We start with a 125-residue nanobody, docked against a DUF6985 domain-containing protein from Gemmatimonadaceae. Every structure and binding effect here is a computational prediction, not a measurement.

Target sequence: MGLFGPDPYTDAHFGVFTRRRGVWIARTALPGLGTVELCVAGDRKAPNQPSLALAHEAALQYRALREEIGRLLFEHLEPYADAVREGELEADAFNPAALRGPDDVWSHVEVLAVHVDTARQSFPIEVQVQVAWDEEHTLGLRIRDGRLVELCGSVLPPSA

Starting nanobody: EVQLLESGGGLVQPGGSLRLSCAASGRPISSYMVGWFRQAPGKGREFVATIDRFFGNTYYGDSVKGRFTISRDNSKNTAYLQMNSLRAEDTAVYYCAATRYPPYDRSSESEYRYWGQGTQVTVSS

Folding the sequences together gives this model.
């Protein structure tokens, strides 16, 4: 152990990881996801190698699930669209009721982060997204063995 | 707005079984995460079970795990709680609850916006 806190860890593909909040974080471009916060589990010295290896596959697994994720996000949107149609929610800048099907969601989804932890066997990969119809929550797309296993409606606790 | 009506409560002997139903009206039950809570006399509401909206994943309180099964039939707009191996400690009013969005804490009653009026289950010799 050095005399100071954990040194940064440099990966040839992902760039420089710094340790924050108990995980290793790099801001890096992932194929088909754009630039995201890549969060990899590990000890104070480095990202653990199984999780770092899985991080190389995360974008491919996410992209392979695109049709299924589109359907899921369109289903998540449906209560918001219903609320607009019923007059419970005003649709000013963005109208969820105007989207016609799963393919329409993608221009309204932003990937913020990818979390990888092979010790979390229930969902070793979580892709965190912001959607235009739910500004209050960041959604978690949970993936295990190339399969979508859960949609988390908020990856952070409610603010009050 | 969804309305929930529980049924199927009653008196049952220890070791017996009972199935509760939660009939939804006004809105499709498929649009909600559905759960069961219970309240014994003089106690707060206790989480019993929930079934998620998207994948059918089920979650149970520790005191009922292995004995109770939550399920849902969207074509009948109804959720169910199958209660097996009943004990005196299961005596309570059972409430059906629902929420539009996946809760942060699925075991917290404050996350569920819609509630039925409850059905009494009494487990007695």
């Amino acid at each position: 152990m050095g005399l100071f806190g954990p040194d940064p860890y440099t990966d040839a593909h992902f760039g420089v990881f710094t340790r924050r909040r108990g995980v290793w974080i790099a801001r890096t471009a992932l194929p088909g996801l754009g630039t995201v916060e890549l969060c990899v589990a590990g000890d104070r010295k480095a990202p653990n190698q199984p999780s770092l290896a899985l991080a190389h596959e995360a974008a491919l697994q996410y992209r392979a699930l695109r049709e299924e994720i589109g359907r899921l996000l369109f289903e998540h949107l449906e209560p918001y669209a219903d609320a607009v149609r019923e007059g419970e929610l005003e649709a000013d800048a963005f109208n969820p009721a105007a989207l016609r099907g799963p393919d329409d969601v993608w221009s309204h989804v932003e990937v913020l982060a990818v979390h990888v932890d092979t010790a979390r066997q229930s969902f070793p990969i979580e892709v965190q997204v912001q959607v235009a119809w739910d500004e209050e929550h960041t959604l978690g797309l949970r993936i295990r063995d190339g399969r979508l296993v859960e949609l988390c409606g908020s990856v952070l606790p409610p603010s009050a | 707005e969804v309305q929930l009506l529980e049924s199927g409560g009653g008196l049952v002997q220890p070791g017996g079984s009972l199935r509760l139903s939660c009939a939804a009206s006004g809105r499709p039950i498929s649009s909600y995460m559905v759960g069961w809570f219970r309240q014994a006399p003089g106690k707060g509401r206790e989480f019993v079970a929930t079934i998620d909206r998207f994948f059918g994943n089920t979650y149970y309180g520790d005191s009922v795990k292995g004995r109770f099964t939550i399920s849902r039939d969207n074509s009948k707009n109804t959720a169910y709680l199958q209660m097996n191996s009943l004990r005196a400690e299961d005596t309570a009013v059972y409430y059906c609850a629902a929420t539009r969005y996946p809760p942060y804490d699925r075991s917290s009653e404050s996350e569920y916006r819609y509630w039925g009026q409850g059905t009494q289950v009494t487990v007695s010799s």

Numbering runs sequentially along each chain, with no antibody scheme. The binder's CDR2 loop lays Phe54 against a target helix and Phe55 between that helix and a strand. In CDR3, Tyr101 rests on target Tyr80 and Pro102 on target Gly153. Around them, the binder's Arg27, Arg100 and Arg106 form salt bridges with acidic target residues. We compare each variant with the baseline, meaning the best design so far.

## Variant 1: F54R+Y59L

For F54R+Y59L, the prediction is weakened binding relative to the baseline. In CDR2, Phe54 packs against target Leu72, Glu75, His76 and Leu151, while Tyr59 only grazes Glu150. The variant has no reliable pose, so we cannot read its new contacts. Putting a charge beside those leucines is plausibly costly, but the two substitutions cannot be separated.

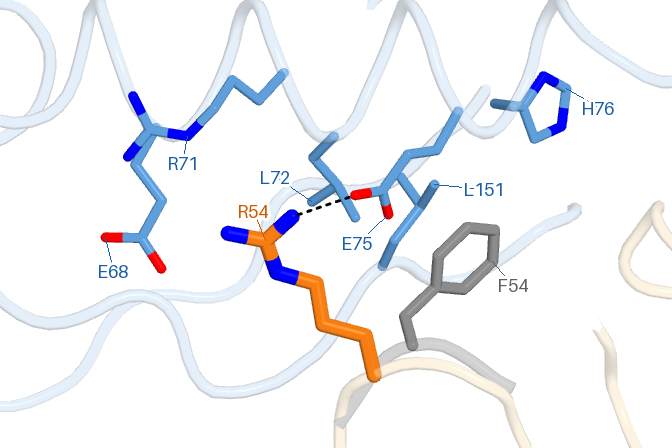
F54R near target Leu72, Glu75, His76 and Leu151, with the old side chain gray, the new one orange and target residues blue. Only one of the repeated predictions is pictured each time, with dashes for its possible hydrogen bonds; the text counts only contacts that most of the models share.

## Variant 2: F55W

Predicted binding after F55W is weaker. The binder's Phe55 sits on a largely hydrophobic patch formed by target Leu72 and the strand from Leu148 to Leu151. With tryptophan, the complex cannot be placed with confidence. The larger ring system may simply not fit.

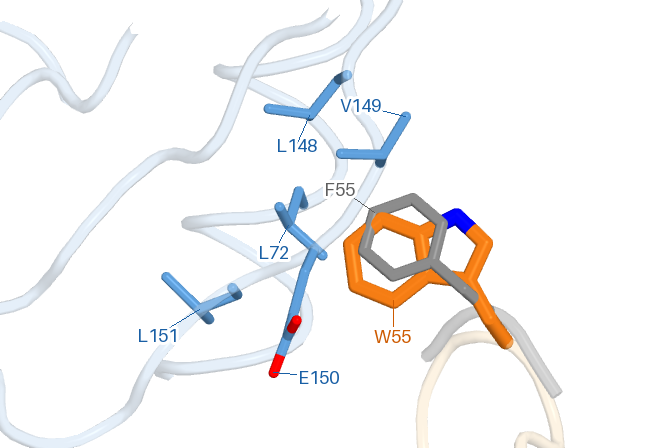
F55W beside target Leu72 and Leu148 through Leu151.

## Variant 3: F55Y

If we introduce F55Y, binding is expected to weaken. Tyrosine adds only a hydroxyl, yet the pose becomes uncertain. Burying that polar group among the target's leucines could be costly, which suggests a patch sensitive to small changes in shape or polarity.

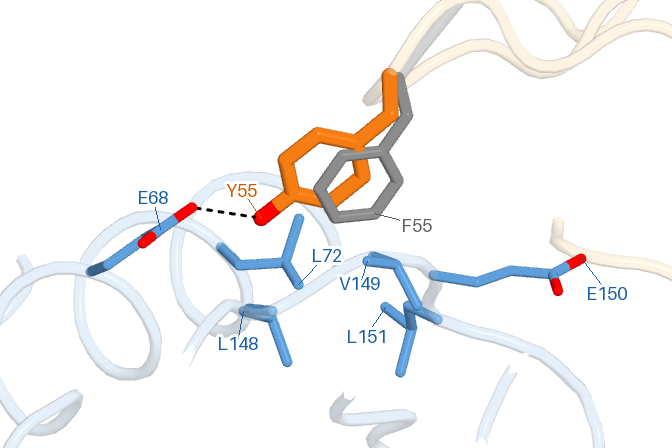
F55Y with target Glu68, Leu72 and Leu148 through Leu151.

## Variant 4: R27H+F55W

R27H+F55W has lower predicted affinity than the baseline. In CDR1, Arg27 forms salt bridges with target Asp82 and Glu86, a job that the shorter, mostly neutral histidine is poorly suited to. No dependable pose emerges, but F55W alone has the same effect, so we learn little about position 27.

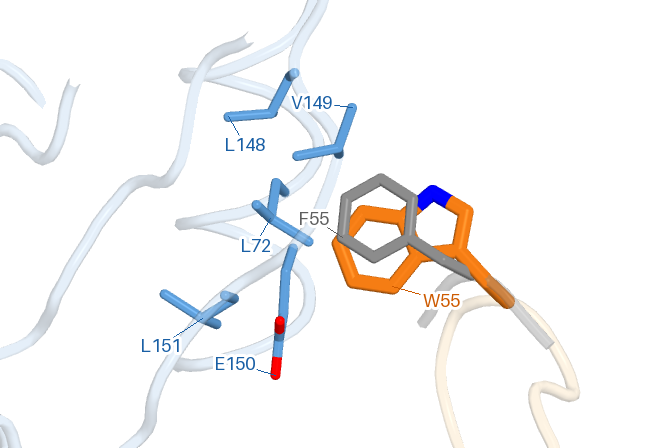
The F55W substitution of this pair, near target Leu72, Leu148 and Leu151.

## Variant 5: F55P

F55P renders the binder less potent in the prediction. Proline removes the aromatic ring from the target's hydrophobic patch and constrains the CDR2 backbone, and again the placement is unresolved. Larger, more polar and smaller replacements have all lost ground, so phenylalanine seems a close match for this site.

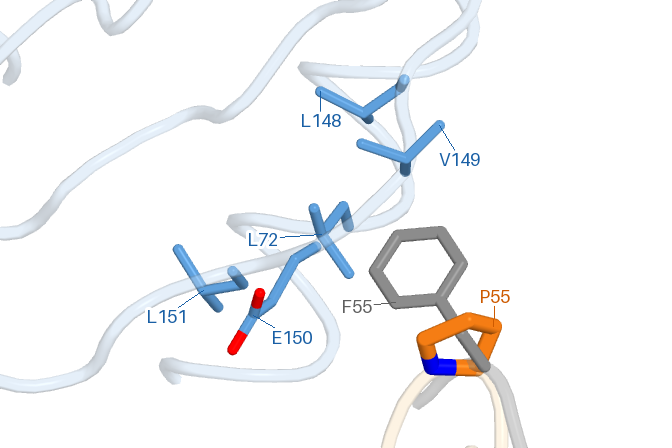
F55P laid onto the earlier design's pose, with target Leu72 and Leu148 through Leu151.

## Variant 6: M33S

M33S likely makes the nanobody a tighter binder than the baseline, by prediction. Neither methionine nor serine at this CDR1 position touches the target steadily, so direct contacts do not explain the gain.

Elsewhere, the binder's Pro102 picks up target Leu151, and Tyr104 picks up His137. Binder Arg100 trades a backbone hydrogen bond to target Pro79 for packing against it, while Arg53 loses its packing on Pro79 and Phe54 its packing on His76. Perhaps the smaller side chain lets the loops settle differently. We carry M33S forward.

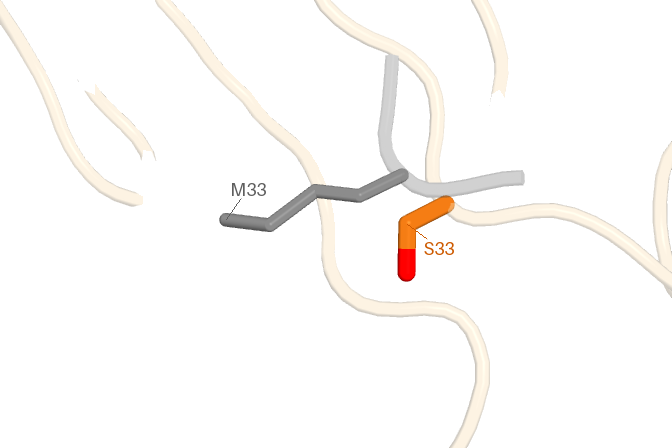
M33S, with no target residue close enough to be drawn.

## Variant 7: P102L+S108D

For P102L+S108D, the prediction is greatly improved binding. In CDR3, Leu102 packs on the same target residues as the proline it replaces: His76, Leu151 and Gly153. Position 108 makes no steady contact as either serine or aspartate. Nearby, binder Phe54 regains target His76, Phe55 gains packing on Leu151, and Tyr101 adds a hydrogen bond to the backbone of Pro79.

Leucine may fill the space between helix and strand more fully, or relax the loop, but neither substitution is tested alone. Both join M33S in the baseline.

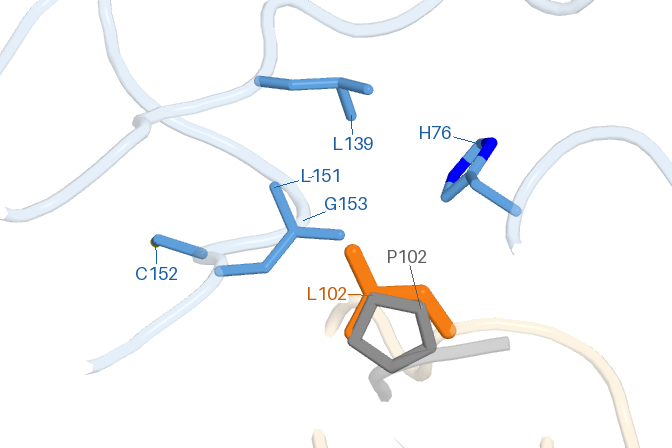
P102L among target His76, Leu139, Leu151, Cys152 and Gly153.

## Variant 8: F54T+L102V

Predicted binding after F54T+L102V is much weaker. Where Phe54 covers target Leu72, Glu75 and His76, threonine reaches only Leu72. Val102 keeps His76 and Leu151 but exchanges Gly153 for Cys152. The binder also loses Phe55's packing on target Leu151 and Tyr101's hydrogen bond to Pro79. Shrinking both side chains probably leaves the interface underfilled, though we cannot apportion the loss.

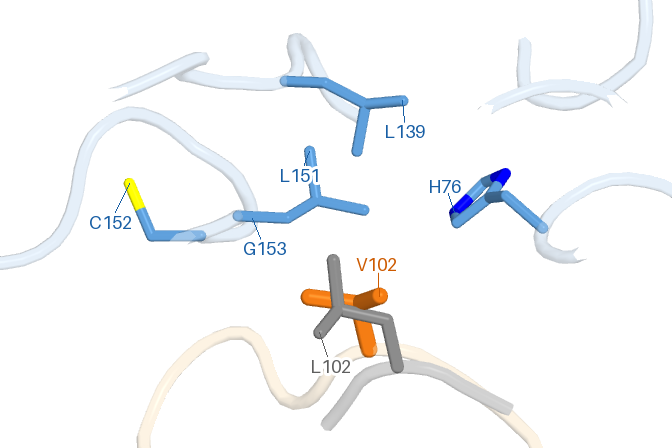
The L102V substitution of this pair, near target His76, Leu151, Cys152 and Gly153.

## Variant 9: N57S

If we introduce N57S, binding is expected to weaken. In CDR2, Asn57 hydrogen-bonds to the backbone of target Val149, whereas serine merely brushes Val149 and Glu150. Serine is polar too, but it appears too short to reach the strand's backbone.

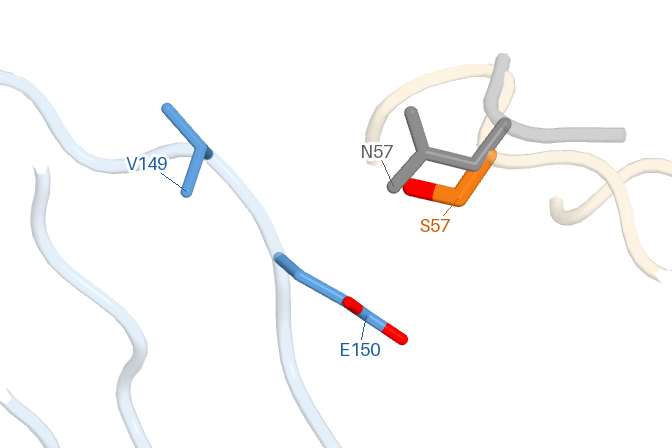
N57S beside target Val149 and Glu150.

## Variant 10: Y104R

Y104R has predicted affinity similar to the baseline's. In CDR3, Tyr104 hydrogen-bonds to target Tyr80 and Asp134 and packs on His137, Gly153 and Ser154. Arginine keeps most of this, forming a salt bridge with Asp134 and adding a hydrogen bond to His137 while giving up Gly153. Binder Arg53 also gains a hydrogen bond to the target's Glu75 backbone.

The new polar contacts may only repay the lost ring packing and the cost of stripping water from a charge. We keep tyrosine.

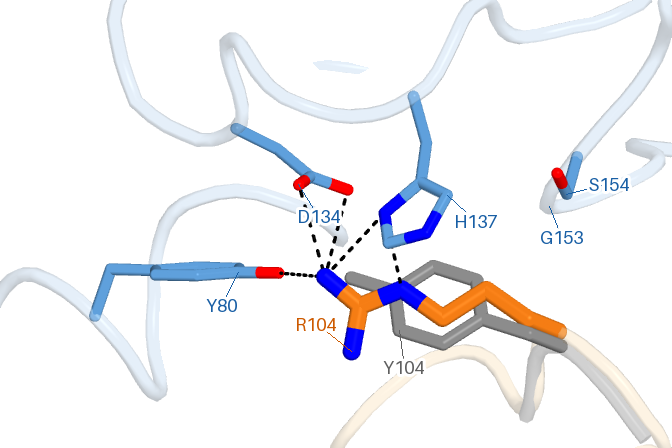
Y104R among target Tyr80, Asp134, His137, Gly153 and Ser154.

## Variant 11: F55G+Y104H

F55G+Y104H renders the binder far less potent in the prediction, with no trustworthy pose. Glycine leaves no side chain to cover the target's hydrophobic patch, and histidine may fall short of target Tyr80 and Asp134. Our earlier results make position 55 the natural suspect, but histidine's share is unknown.

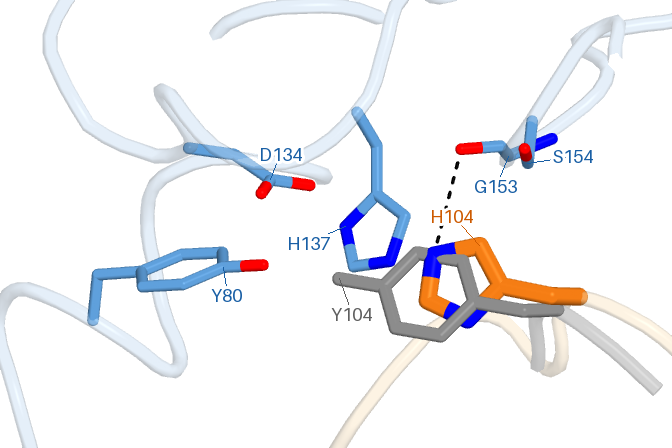
The Y104H substitution of this pair, near target Tyr80, Asp134 and His137.

## Variant 12: Y59N+Y101H

Y59N+Y101H likely makes the nanobody a looser binder, by prediction. In the baseline, Tyr59 hydrogen-bonds to target Glu150, a contact that asparagine does not keep. His101 still packs on target Pro79 and Tyr80 but lacks tyrosine's hydrogen bond to the Pro79 backbone. Both replacements seem short of reach, and either could account for the decline.

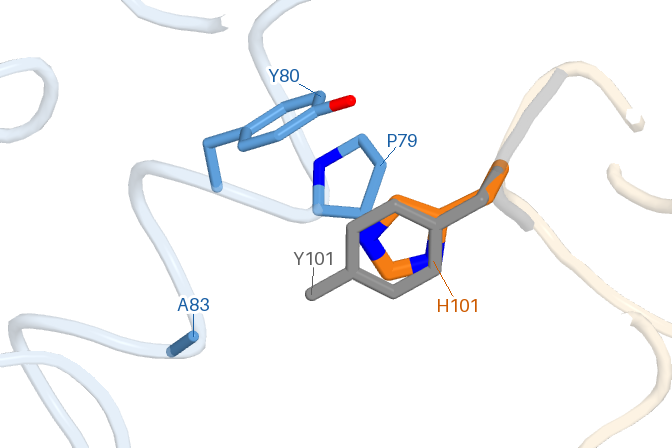
The Y101H substitution of this pair, with target Pro79, Tyr80 and Ala83.

## Variant 13: N57D+L102P

For N57D+L102P, the prediction is sharply weakened binding, and the pose is too uncertain to interpret. Aspartate lacks the amide donor that Asn57 can offer the target's Val149 backbone, and it brings negative charge near Glu150. Proline takes away leucine's fit against target His76 and Leu151. Since both change together, this reversal does not isolate leucine's contribution.

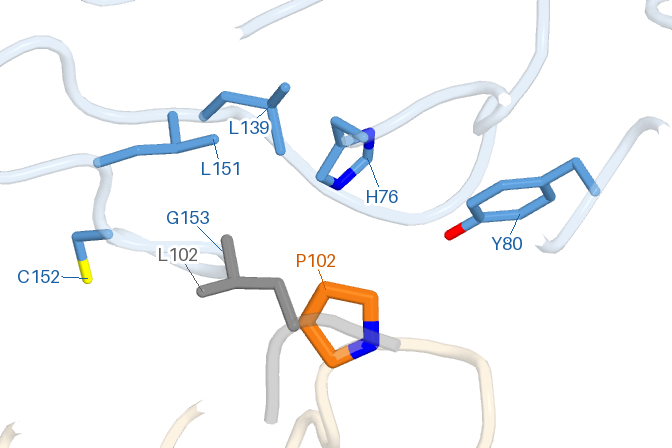
The L102P substitution of this pair, near target His76, Leu151 and Gly153.

## Variant 14: Y101G+P103F

Predicted binding after Y101G+P103F is much weaker. Glycine gives up all of Tyr101's contacts with target Pro79 and Tyr80. Position 103 goes from skimming target Gly153 to forming a backbone-to-backbone hydrogen bond with it. Binder Leu102 gains target Leu139, while binder Arg113 loses its salt bridge to Glu88. The gains apparently cannot offset the missing tyrosine, although replacing proline could also unsettle CDR3.

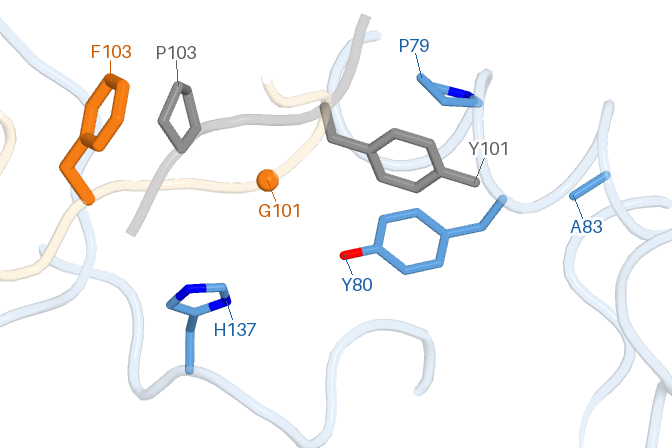
Y101G+P103F with target Pro79, Tyr80, Ala83 and His137.

## Variant 15: N57K+Y59R

If we introduce N57K+Y59R, binding is expected to weaken. Positive charges might seem suited to target Glu150, but neither forms a salt bridge. Lys57 only packs against it, losing the hydrogen bond to Val149, and Arg59 makes no steady contact in place of tyrosine's bond to Glu150. Geometry seems to matter more here than complementary charge.

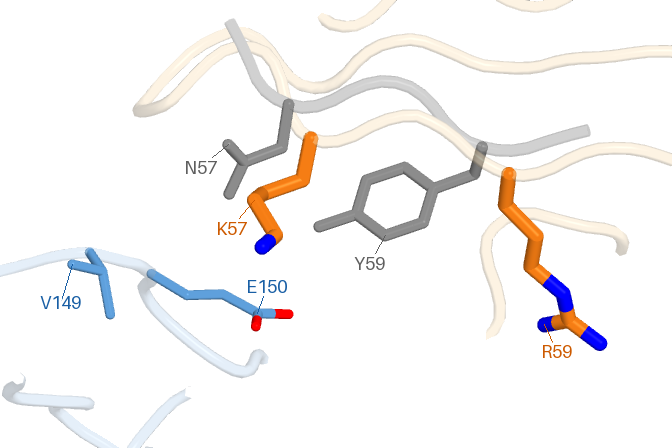
N57K+Y59R beside target Val149 and Glu150.

## Variant 16: F54V

F54V has far lower predicted affinity than the baseline. Like threonine, valine keeps target Leu72 but loses Glu75 and His76. Binder Tyr101 loses its hydrogen bond to target Pro79, while Arg53 gains one to the Glu75 backbone. This single substitution suggests that being hydrophobic is not enough at position 54, where a broad ring can span the helix surface.

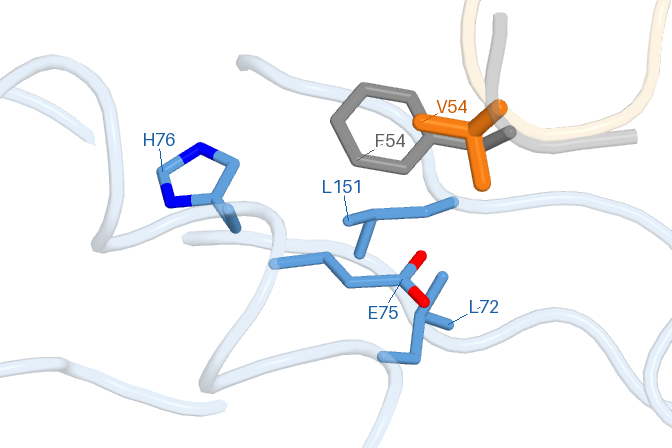
F54V near target Leu72, Glu75, His76 and Leu151.

## Variant 17: R53F

R53F renders the binder far less potent in the prediction. In CDR2, Arg53 only lightly touches target Glu75, Glu78 and Pro79, and phenylalanine makes no steady contact. So small a change in contacts does not explain so large a drop. Arginine may supply longer-range attraction to the glutamates or help shape the loop.

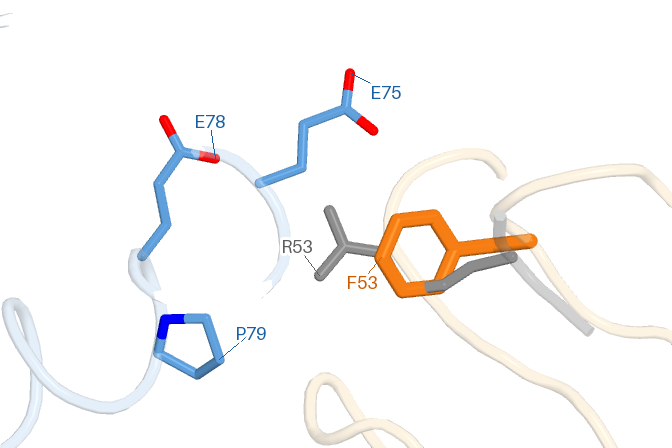
R53F near target Glu75, Glu78 and Pro79.

## What this target wants

The best design carries M33S+P102L+S108D. It has a confidently modelled interface and is predicted to bind far better than the starting nanobody.

Final sequence: EVQLLESGGGLVQPGGSLRLSCAASGRPISSYSVGWFRQAPGKGREFVATIDRFFGNTYYGDSVKGRFTISRDNSKNTAYLQMNSLRAEDTAVYYCAATRYLPYDRSDESEYRYWGQGTQVTVSS

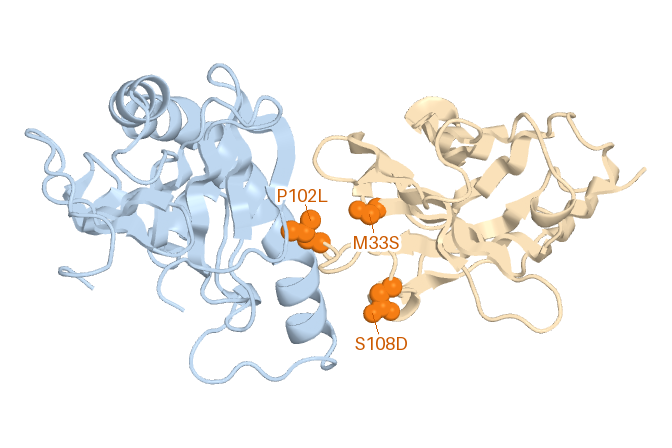
The final complex, with the target pale blue, the binder pale orange and side chains that differ from the start as orange spheres.

The predictions favor a closely fitted hydrophobic core: binder Phe54 on the helix at Leu72, Glu75 and His76, Phe55 between Leu72 and the Leu148 to Leu151 strand, and Leu102 against His76 and Leu151. They also favor a small serine at binder position 33, away from direct contact. Leu102 is supported as a pair with Asp108.

Around that core, they favor polar side chains with the right reach: binder Asn57 to the target's Val149 backbone and, on evidence from paired substitutions, Tyr59 to Glu150 and Tyr101 to Pro79. Position 104 accepts tyrosine or arginine. Arg53 is worth keeping despite its light contact, and binder Arg100, Arg106 and Arg113 meet target Asp82, Glu150 and Glu88, though their contributions are untested.

The predictions argue against shrinking position 54, replacing Phe55 even with another aromatic, and trading well-placed hydrogen bonds for charges that find no partner.